User: The target is a GIY-YIG domain-containing protein from Alphaproteobacteria.

Its sequence: MRKPSSPEPAKREWFLYILECAGGRLYTGITLNLETRFEAHISGKGARFTRSYPPERIVFTCSFESRSEAQKAEYAVKRMPAAAKRQMIDEAAEENGLKIWANRKD

My starting nanobody: EVQLVESGGGLVQPGGSLTLSCAASGFTSGLSMRAWYRQAPGKKRELVAFILRKGFTFYMDSVKGRFTISRDNAKNSVYLQMNSLRAEDTAVYYCAAERVFGVFSSWGQGTLVTVSS

Modelled complex:
Amino acid sequence: MRKPSSPEPAKREWFLYILECAGGRLYTGITLNLETRFEAHISGKGARFTRSYPPERIVFTCSFESRSEAQKAEYAVKRMPAAAKRQMIDEAAEENGLKIWANRKD
Amino acid sequence: EVQLVESGGGLVQPGGSLTLSCAASGFTSGLSMRAWYRQAPGKKRELVAFILRKGFTFYMDSVKGRFTISRDNAKNSVYLQMNSLRAEDTAVYYCAAERVFGVFSSWGQGTLVTVSS
């Protein structure tokens, strides 16, 4: 549950995120709001890729002060060898013990 | 709460080297990613490198091959070895620690690195 917050209009964080999707496929993107973006992907309003390979969970995130910096990181991550990207994701998951955020409608 | 304290900044000549350190204290359980960011005057803060608990490292292209990030989990510390320094590396360097998914980042106060003749 989100805590109530005071209005704070100026600052925005951009997030790089990686989704694990059907068939073990990975989708990398950036967004201002992880929850809203994840819900869009689940509901089929996110991207053509995630309509074809439905998202199952968020497996990696990293934050940035600007869209430009997030885009630079997105480019670097998309160029990573598949094995290295999988290792990064697995190490991040082991640290937090995180379970899949619900990919179910309740 | 976790507190992060950077040290090791200073004035260095182009081509020189410097090692930054970042010690974490307080509630350090569950920290996964440790990172270095930097902010040059008049610019937004940018990622330099990050390291995960088991040692996976990632570098932005601007520093790849010149900088090395490392960590000592027993000391709750992260290091940034900076070699072949250039004027454009001049910035305040911040360390950061994140828990993956839904945990707010913690930041140090920063340490100044000046690369000048």

Where does the nanobody sit?

Reply: It covers a target strand, V59 to F64, and neighboring helices carrying hydrophobic M88 and acidic E91, E94 and E95. All structures and binding outcomes here are computed, not measured. Numbering is sequential along each chain rather than by an antibody scheme. Each step builds on the best design so far, called the reference.

User: What do L52W and K54Y do to binding strength?

Reply: In the binder's CDR2, L52 rests against target M88, E91 and A92, while K54 touches target E91 and forms a salt bridge with E94. Predicted binding strength drops sharply. No reliable pose emerges; added bulk, the lost charge or both may be responsible.

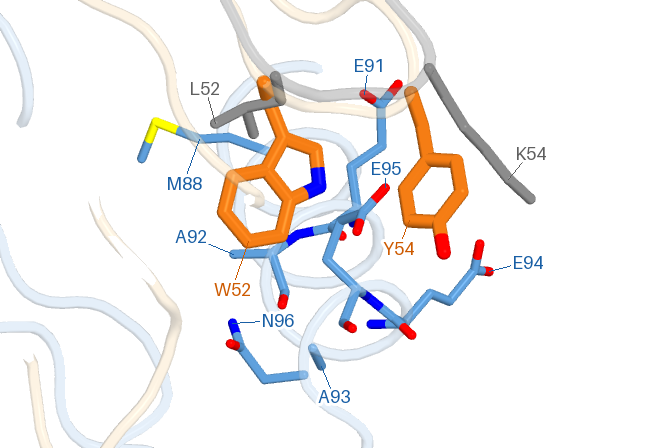
L52W and K54Y are overlaid on the earlier pose near target M88, E91, A92 and E94, with old side chains gray, new ones orange and target residues blue. Here and below, any dashes link polar atoms that lie close in one sampled model; a bond that most other predictions lack is treated as absent in the text.

User: Is binding lost with F50M and G55Y?

Reply: Also in CDR2, F50 contacts target F60 and M88, and G55 grazes target E91. Predicted binding declines steeply, with no dependable placement. Methionine may fill the aromatic ring's space poorly, or the loop may need glycine's flexibility.

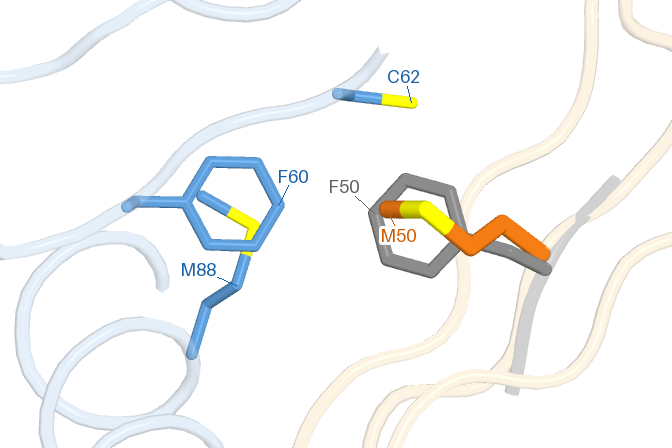
F50M is overlaid on the earlier pose beside target F60, C62 and M88.

User: How would R53K and E98H change engagement with the target?

Reply: R53 in CDR2 makes a salt bridge with target E95, and E98 in CDR3 brushes target T61. Modelled engagement weakens, and the pose is uncertain. Lysine keeps the charge, so arginine's reach may matter, or histidine may fit poorly.

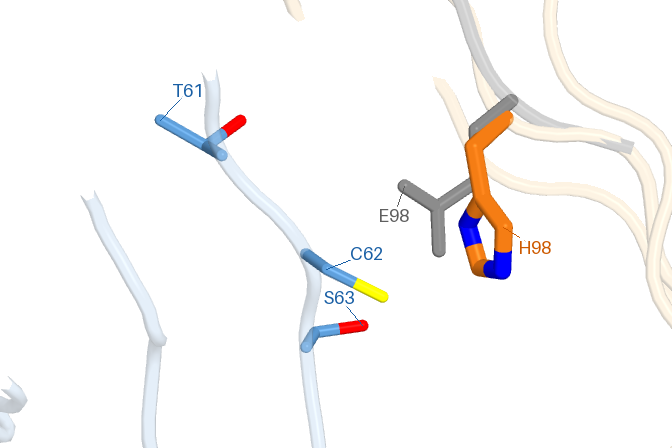
E98H is superimposed on the earlier pose by target T61, C62 and S63.

User: Is the S32F, E98F variant worth synthesizing for tighter binding?

Reply: S32 in CDR1 lies against target E95, while binder E98 only just reaches target T61. The variant is predicted to bind far worse, so no. Its contacts are unresolved, but large nonpolar rings may be awkward in these partly polar surroundings.

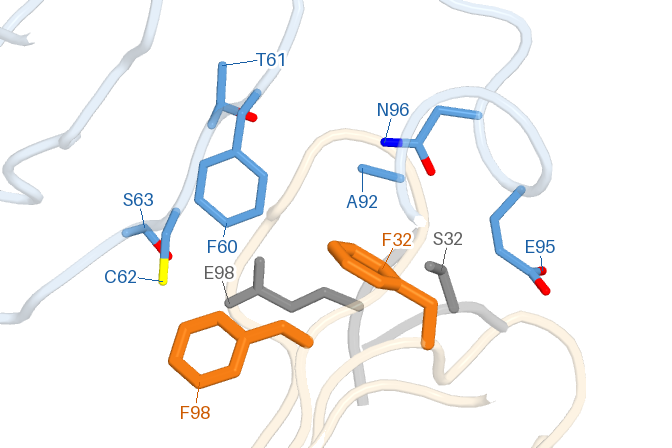
S32F and E98F appear with target F60 to S63, E95 and N96.

User: With V103A and F104G, would the binder lose its grip?

Reply: Neither CDR3 residue has a steady target contact. The predicted grip tightens, and both replacements enter the reference.

The new residues lack steady contacts too, but the pose shifts. Binder Y37 trades its hydrogen bond to the target's S63 backbone for one to R12, binder E98 forms a salt bridge with that arginine, and binder Y94 meets target P7. Binder R45 loses its packing and backbone hydrogen bond with target E65. The benefit seems indirect, perhaps from a slimmer loop settling differently.

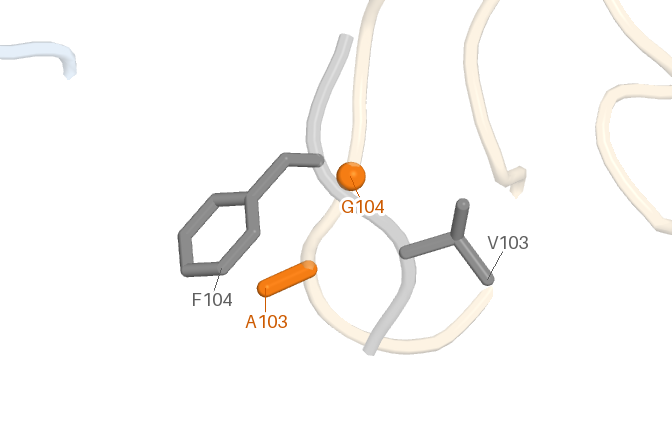
V103A and F104G are shown with the old binder laid onto the new pose, with no target residue close enough to draw.

User: What is the impact of G55A and F101W?

Reply: Binder G55 skims target E91, and F101 in CDR3 nestles among target V59, F60, A92 and N96. Computed binding strength falls greatly, leaving no trustworthy pose. Tryptophan may be too large for that niche, or alanine may strain CDR2.

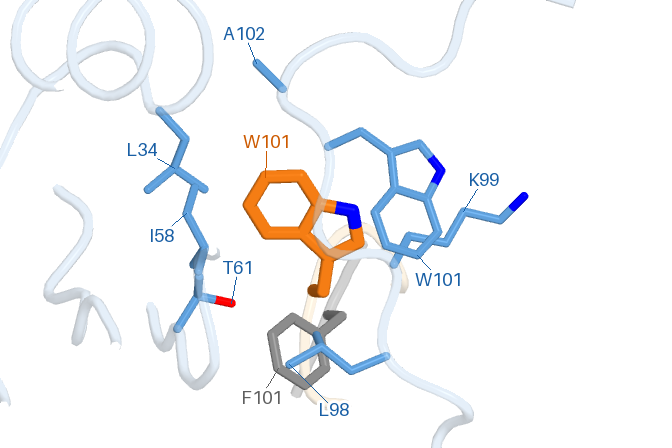
Binder F101W is shown near target L34, I58, T61 and L98.

User: Does binding suffer with F50M and F58I?

Reply: Binder F50 now leans on target M88, and F58, also in CDR2, covers target A76, V77 and M80. Predicted binding suffers badly. There is no clear pose to explain it, though F50M is suspect because it has accompanied both of these different partners, G55Y and F58I, into large losses.

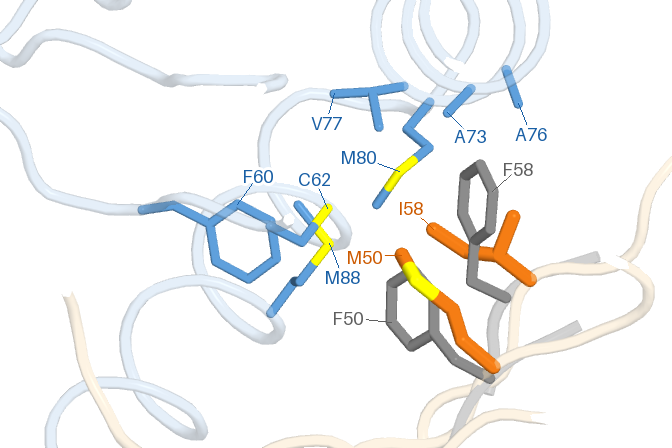
F50M and F58I appear among target F60, A76, V77, M80 and M88.

User: What happens to engagement with K54Y and F56K?

Reply: Binder K54 pairs with target E94, and F56 in CDR2 lies across target M80, A84, Q87 and M88. Both backbones hydrogen-bond to target E91. Modelled engagement becomes much weaker, without a settled pose. Plausibly, the pair removes a useful charge while putting another on a largely hydrophobic patch.

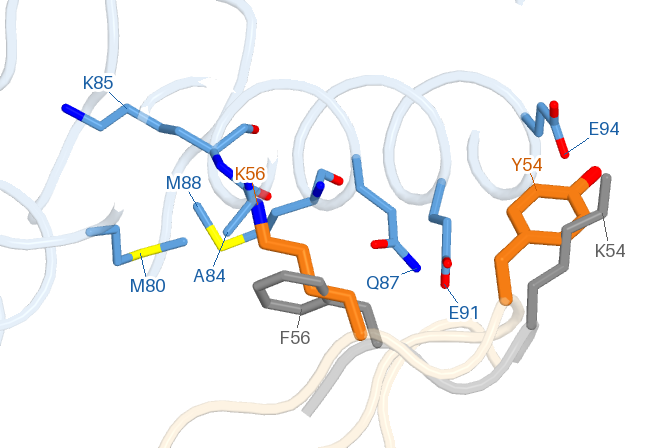
K54Y and F56K are overlaid on the earlier pose near target M80, M88, E91 and E94.

User: Would R53S with F56Y be worth making for higher affinity?

Reply: Binder R53 bridges to target E95, and binder F56 occupies the patch around target M80 and M88. Expected affinity is far lower, so no. The placement is unreliable, but serine cannot keep the salt bridge, and tyrosine's hydroxyl may be costly to bury.

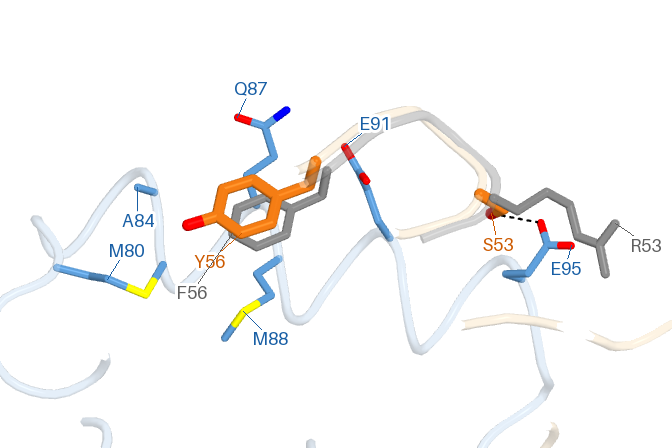
R53S and F56Y are drawn with target M80, Q87, M88, E91 and E95.

User: Would F58W and F101L loosen the grip?

Reply: Binder F58 meets target A76, V77 and M80, while binder F101 meets target V59, F60, A92 and N96. The predicted grip loosens greatly, and new contacts cannot be assigned. Tryptophan might crowd the helix, and leucine might underfill its niche.

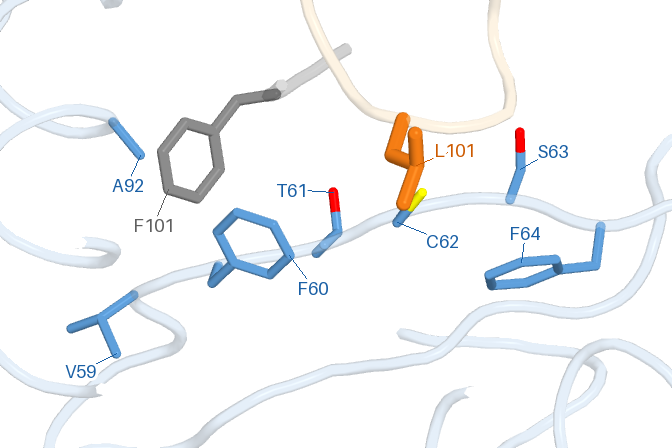
F101L is superimposed on the earlier pose beside target V59 to F64 and A92.

User: How do G55S and F56Y affect binding strength?

Reply: Binder G55 lightly touches target E91, beside binder F56 on the target's M80 and M88 patch. Predicted strength decreases sharply, with no convincing pose. This adds suspicion to F56Y, although losing glycine could also distort the loop.

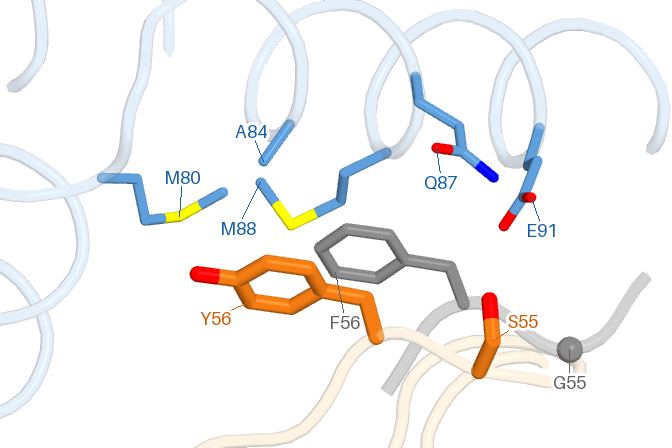
G55S and F56Y appear beside target M80, A84, Q87, M88 and E91.

User: Is binding lost with K54H and E98Y?

Reply: Binder K54 and E98 form salt bridges with target E94 and R12, respectively. Computed binding declines heavily. The pose is undetermined, but tyrosine and a mostly neutral histidine would probably sustain neither bridge.

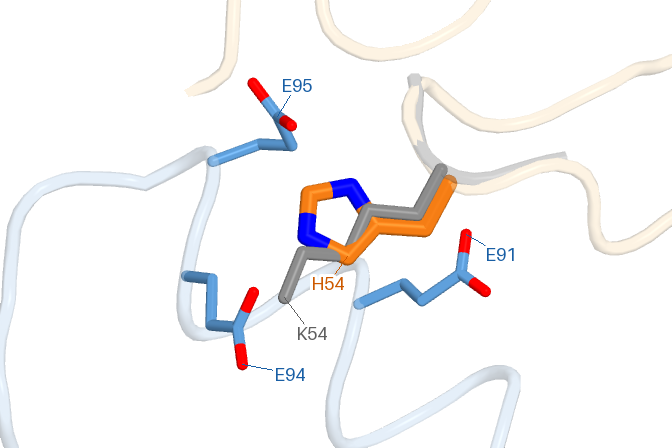
K54H is overlaid on the earlier pose near target E91, E94 and E95.

User: How would F58V and E98Q alter engagement?

Reply: Binder F58 covers target A76, V77 and M80, and binder E98 pairs with target R12. Predicted engagement strengthens greatly, so both replacements join V103A and F104G in the reference.

Binder V58 only grazes target A76 and M80, while binder Q98 hydrogen-bonds to the target's S63 backbone. The pose shifts: binder M33 meets target F64, binder Y37 leaves target R12 for E69, and binder R45 forms a salt bridge with target E65. Binder E46 also escapes the like charge of target E69. A neutral amide may suit the strand, and a smaller side chain may let the binder reseat, but neither replacement can be credited alone.

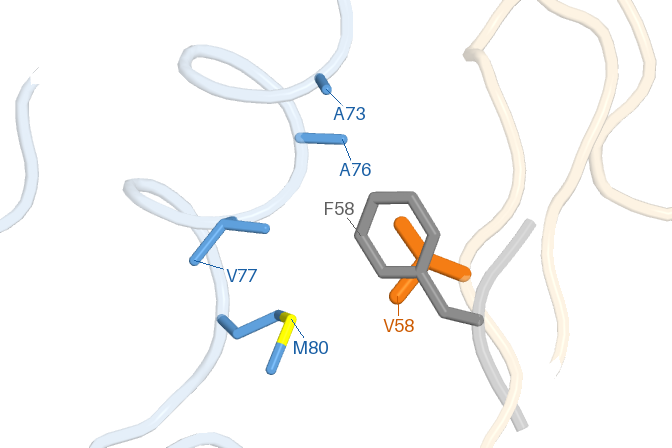
F58V is shown facing target A73, A76, V77 and M80.

User: Is F56L with V100R worth synthesizing for tighter binding?

Reply: Binder F56 spans target M80, A84, Q87, M88 and E91, and V100 in CDR3 rests on target F60. Binding is predicted to be far worse, so no. Leucine keeps only target M88, arginine merely brushes target G97, and binder M33 loses target F64. Reduced hydrophobic contact is the likely cost.

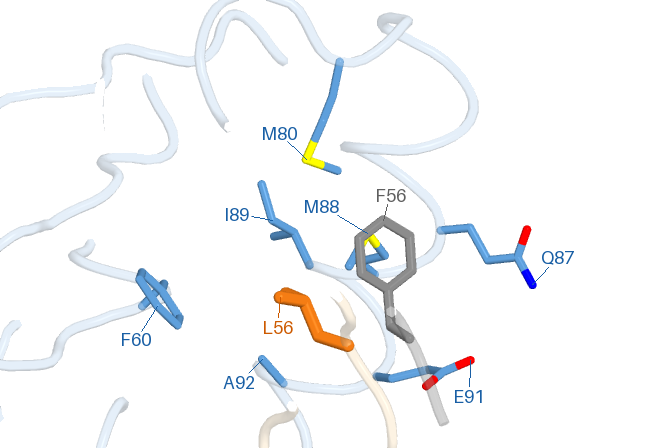
F56L is drawn with target F60, M80, Q87, M88 and E91.

User: Would a G55L, G104Y variant lose grip?

Reply: Binder G55 skims target E91, and the backbone of G104 in CDR3 hydrogen-bonds to target E13. The modelled grip becomes much looser. Leucine finds no steady partner, and tyrosine scarcely reaches target E13. The pose shifts, with binder L47 meeting target E69 as binder Y37 and R45 lose their interactions with it. Either glycine may allow a loop shape that bulky residues disrupt.

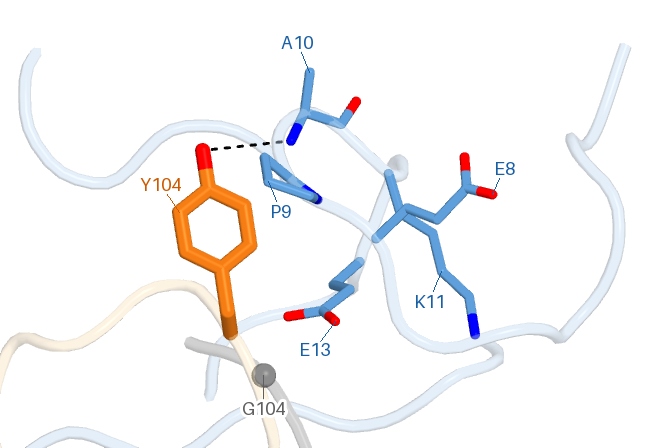
G104Y appears near target E8 to K11 and E13.

User: What is the impact of F56S and F101L?

Reply: Binder F56 covers the target's M80 and M88 patch. Binder F101 contacts target V59, F60, A92 and N96, and its backbone hydrogen-bonds to target T61. Predicted binding strength decreases.

Serine retains target M88 and hydrogen-bonds to E91 through both backbone and side chain. Leucine keeps target F60, N96 and the T61 bonds. Thinner packing probably explains the loss, with these hydrogen bonds perhaps cushioning it.

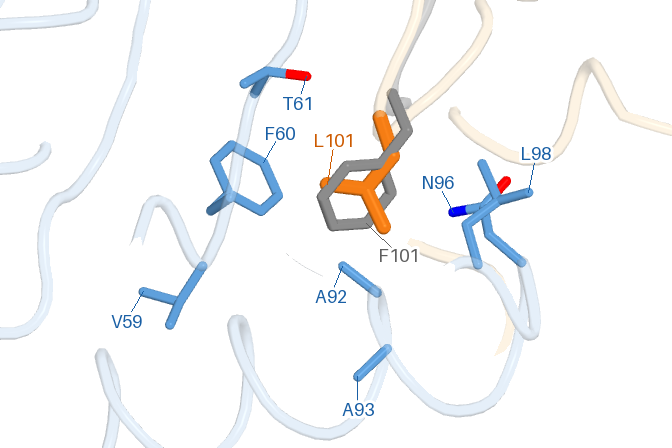
F101L is shown among target V59, F60, T61, A92 and N96.

User: Which design comes out best overall?

Reply: The one carrying F58V, E98Q, V103A and F104G. It is predicted to bind far better than the start, with a confidently modelled interface.

Its sequence: EVQLVESGGGLVQPGGSLTLSCAASGFTSGLSMRAWYRQAPGKKRELVAFILRKGFTVYMDSVKGRFTISRDNAKNSVYLQMNSLRAEDTAVYYCAAQRVFGAGSSWGQGTLVTVSS

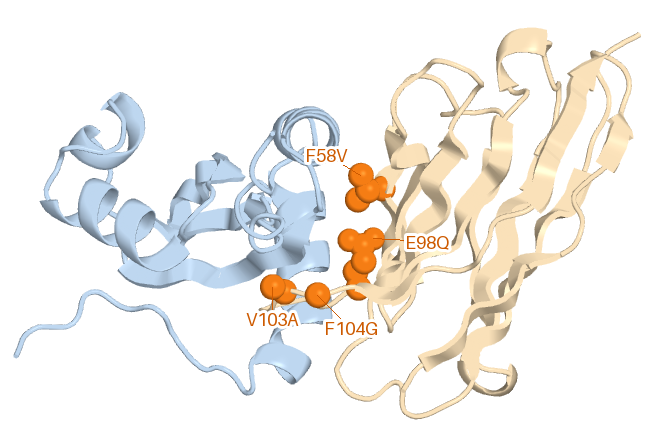
The final complex shows the target in pale blue and the binder in pale orange, with orange spheres for side chains changed from the start.

User: What does this target want from a binder?

Reply: The predictions favor phenylalanine at binder position 56, over target M80 and M88, and at 101, against target V59 and F60. Binder M33, L47, F50, L52, M60 and V100 add hydrophobic support. Along the target strand, they favor hydrogen bonds from binder Q98 to target S63 and from the binder's F101 backbone to target T61. Positive side chains suit the acidic surroundings, with binder K54 facing target E94 and binder R45 facing target E65 and E69.

They also favor compact binder residues: valine at 58 together with Q98, alanine at 103, and glycine at 55 and 104. They argue against replacing F56 or F101, removing K54's charge, or putting an aromatic ring at 98. Since every step pairs two replacements, these preferences for individual positions remain inferences.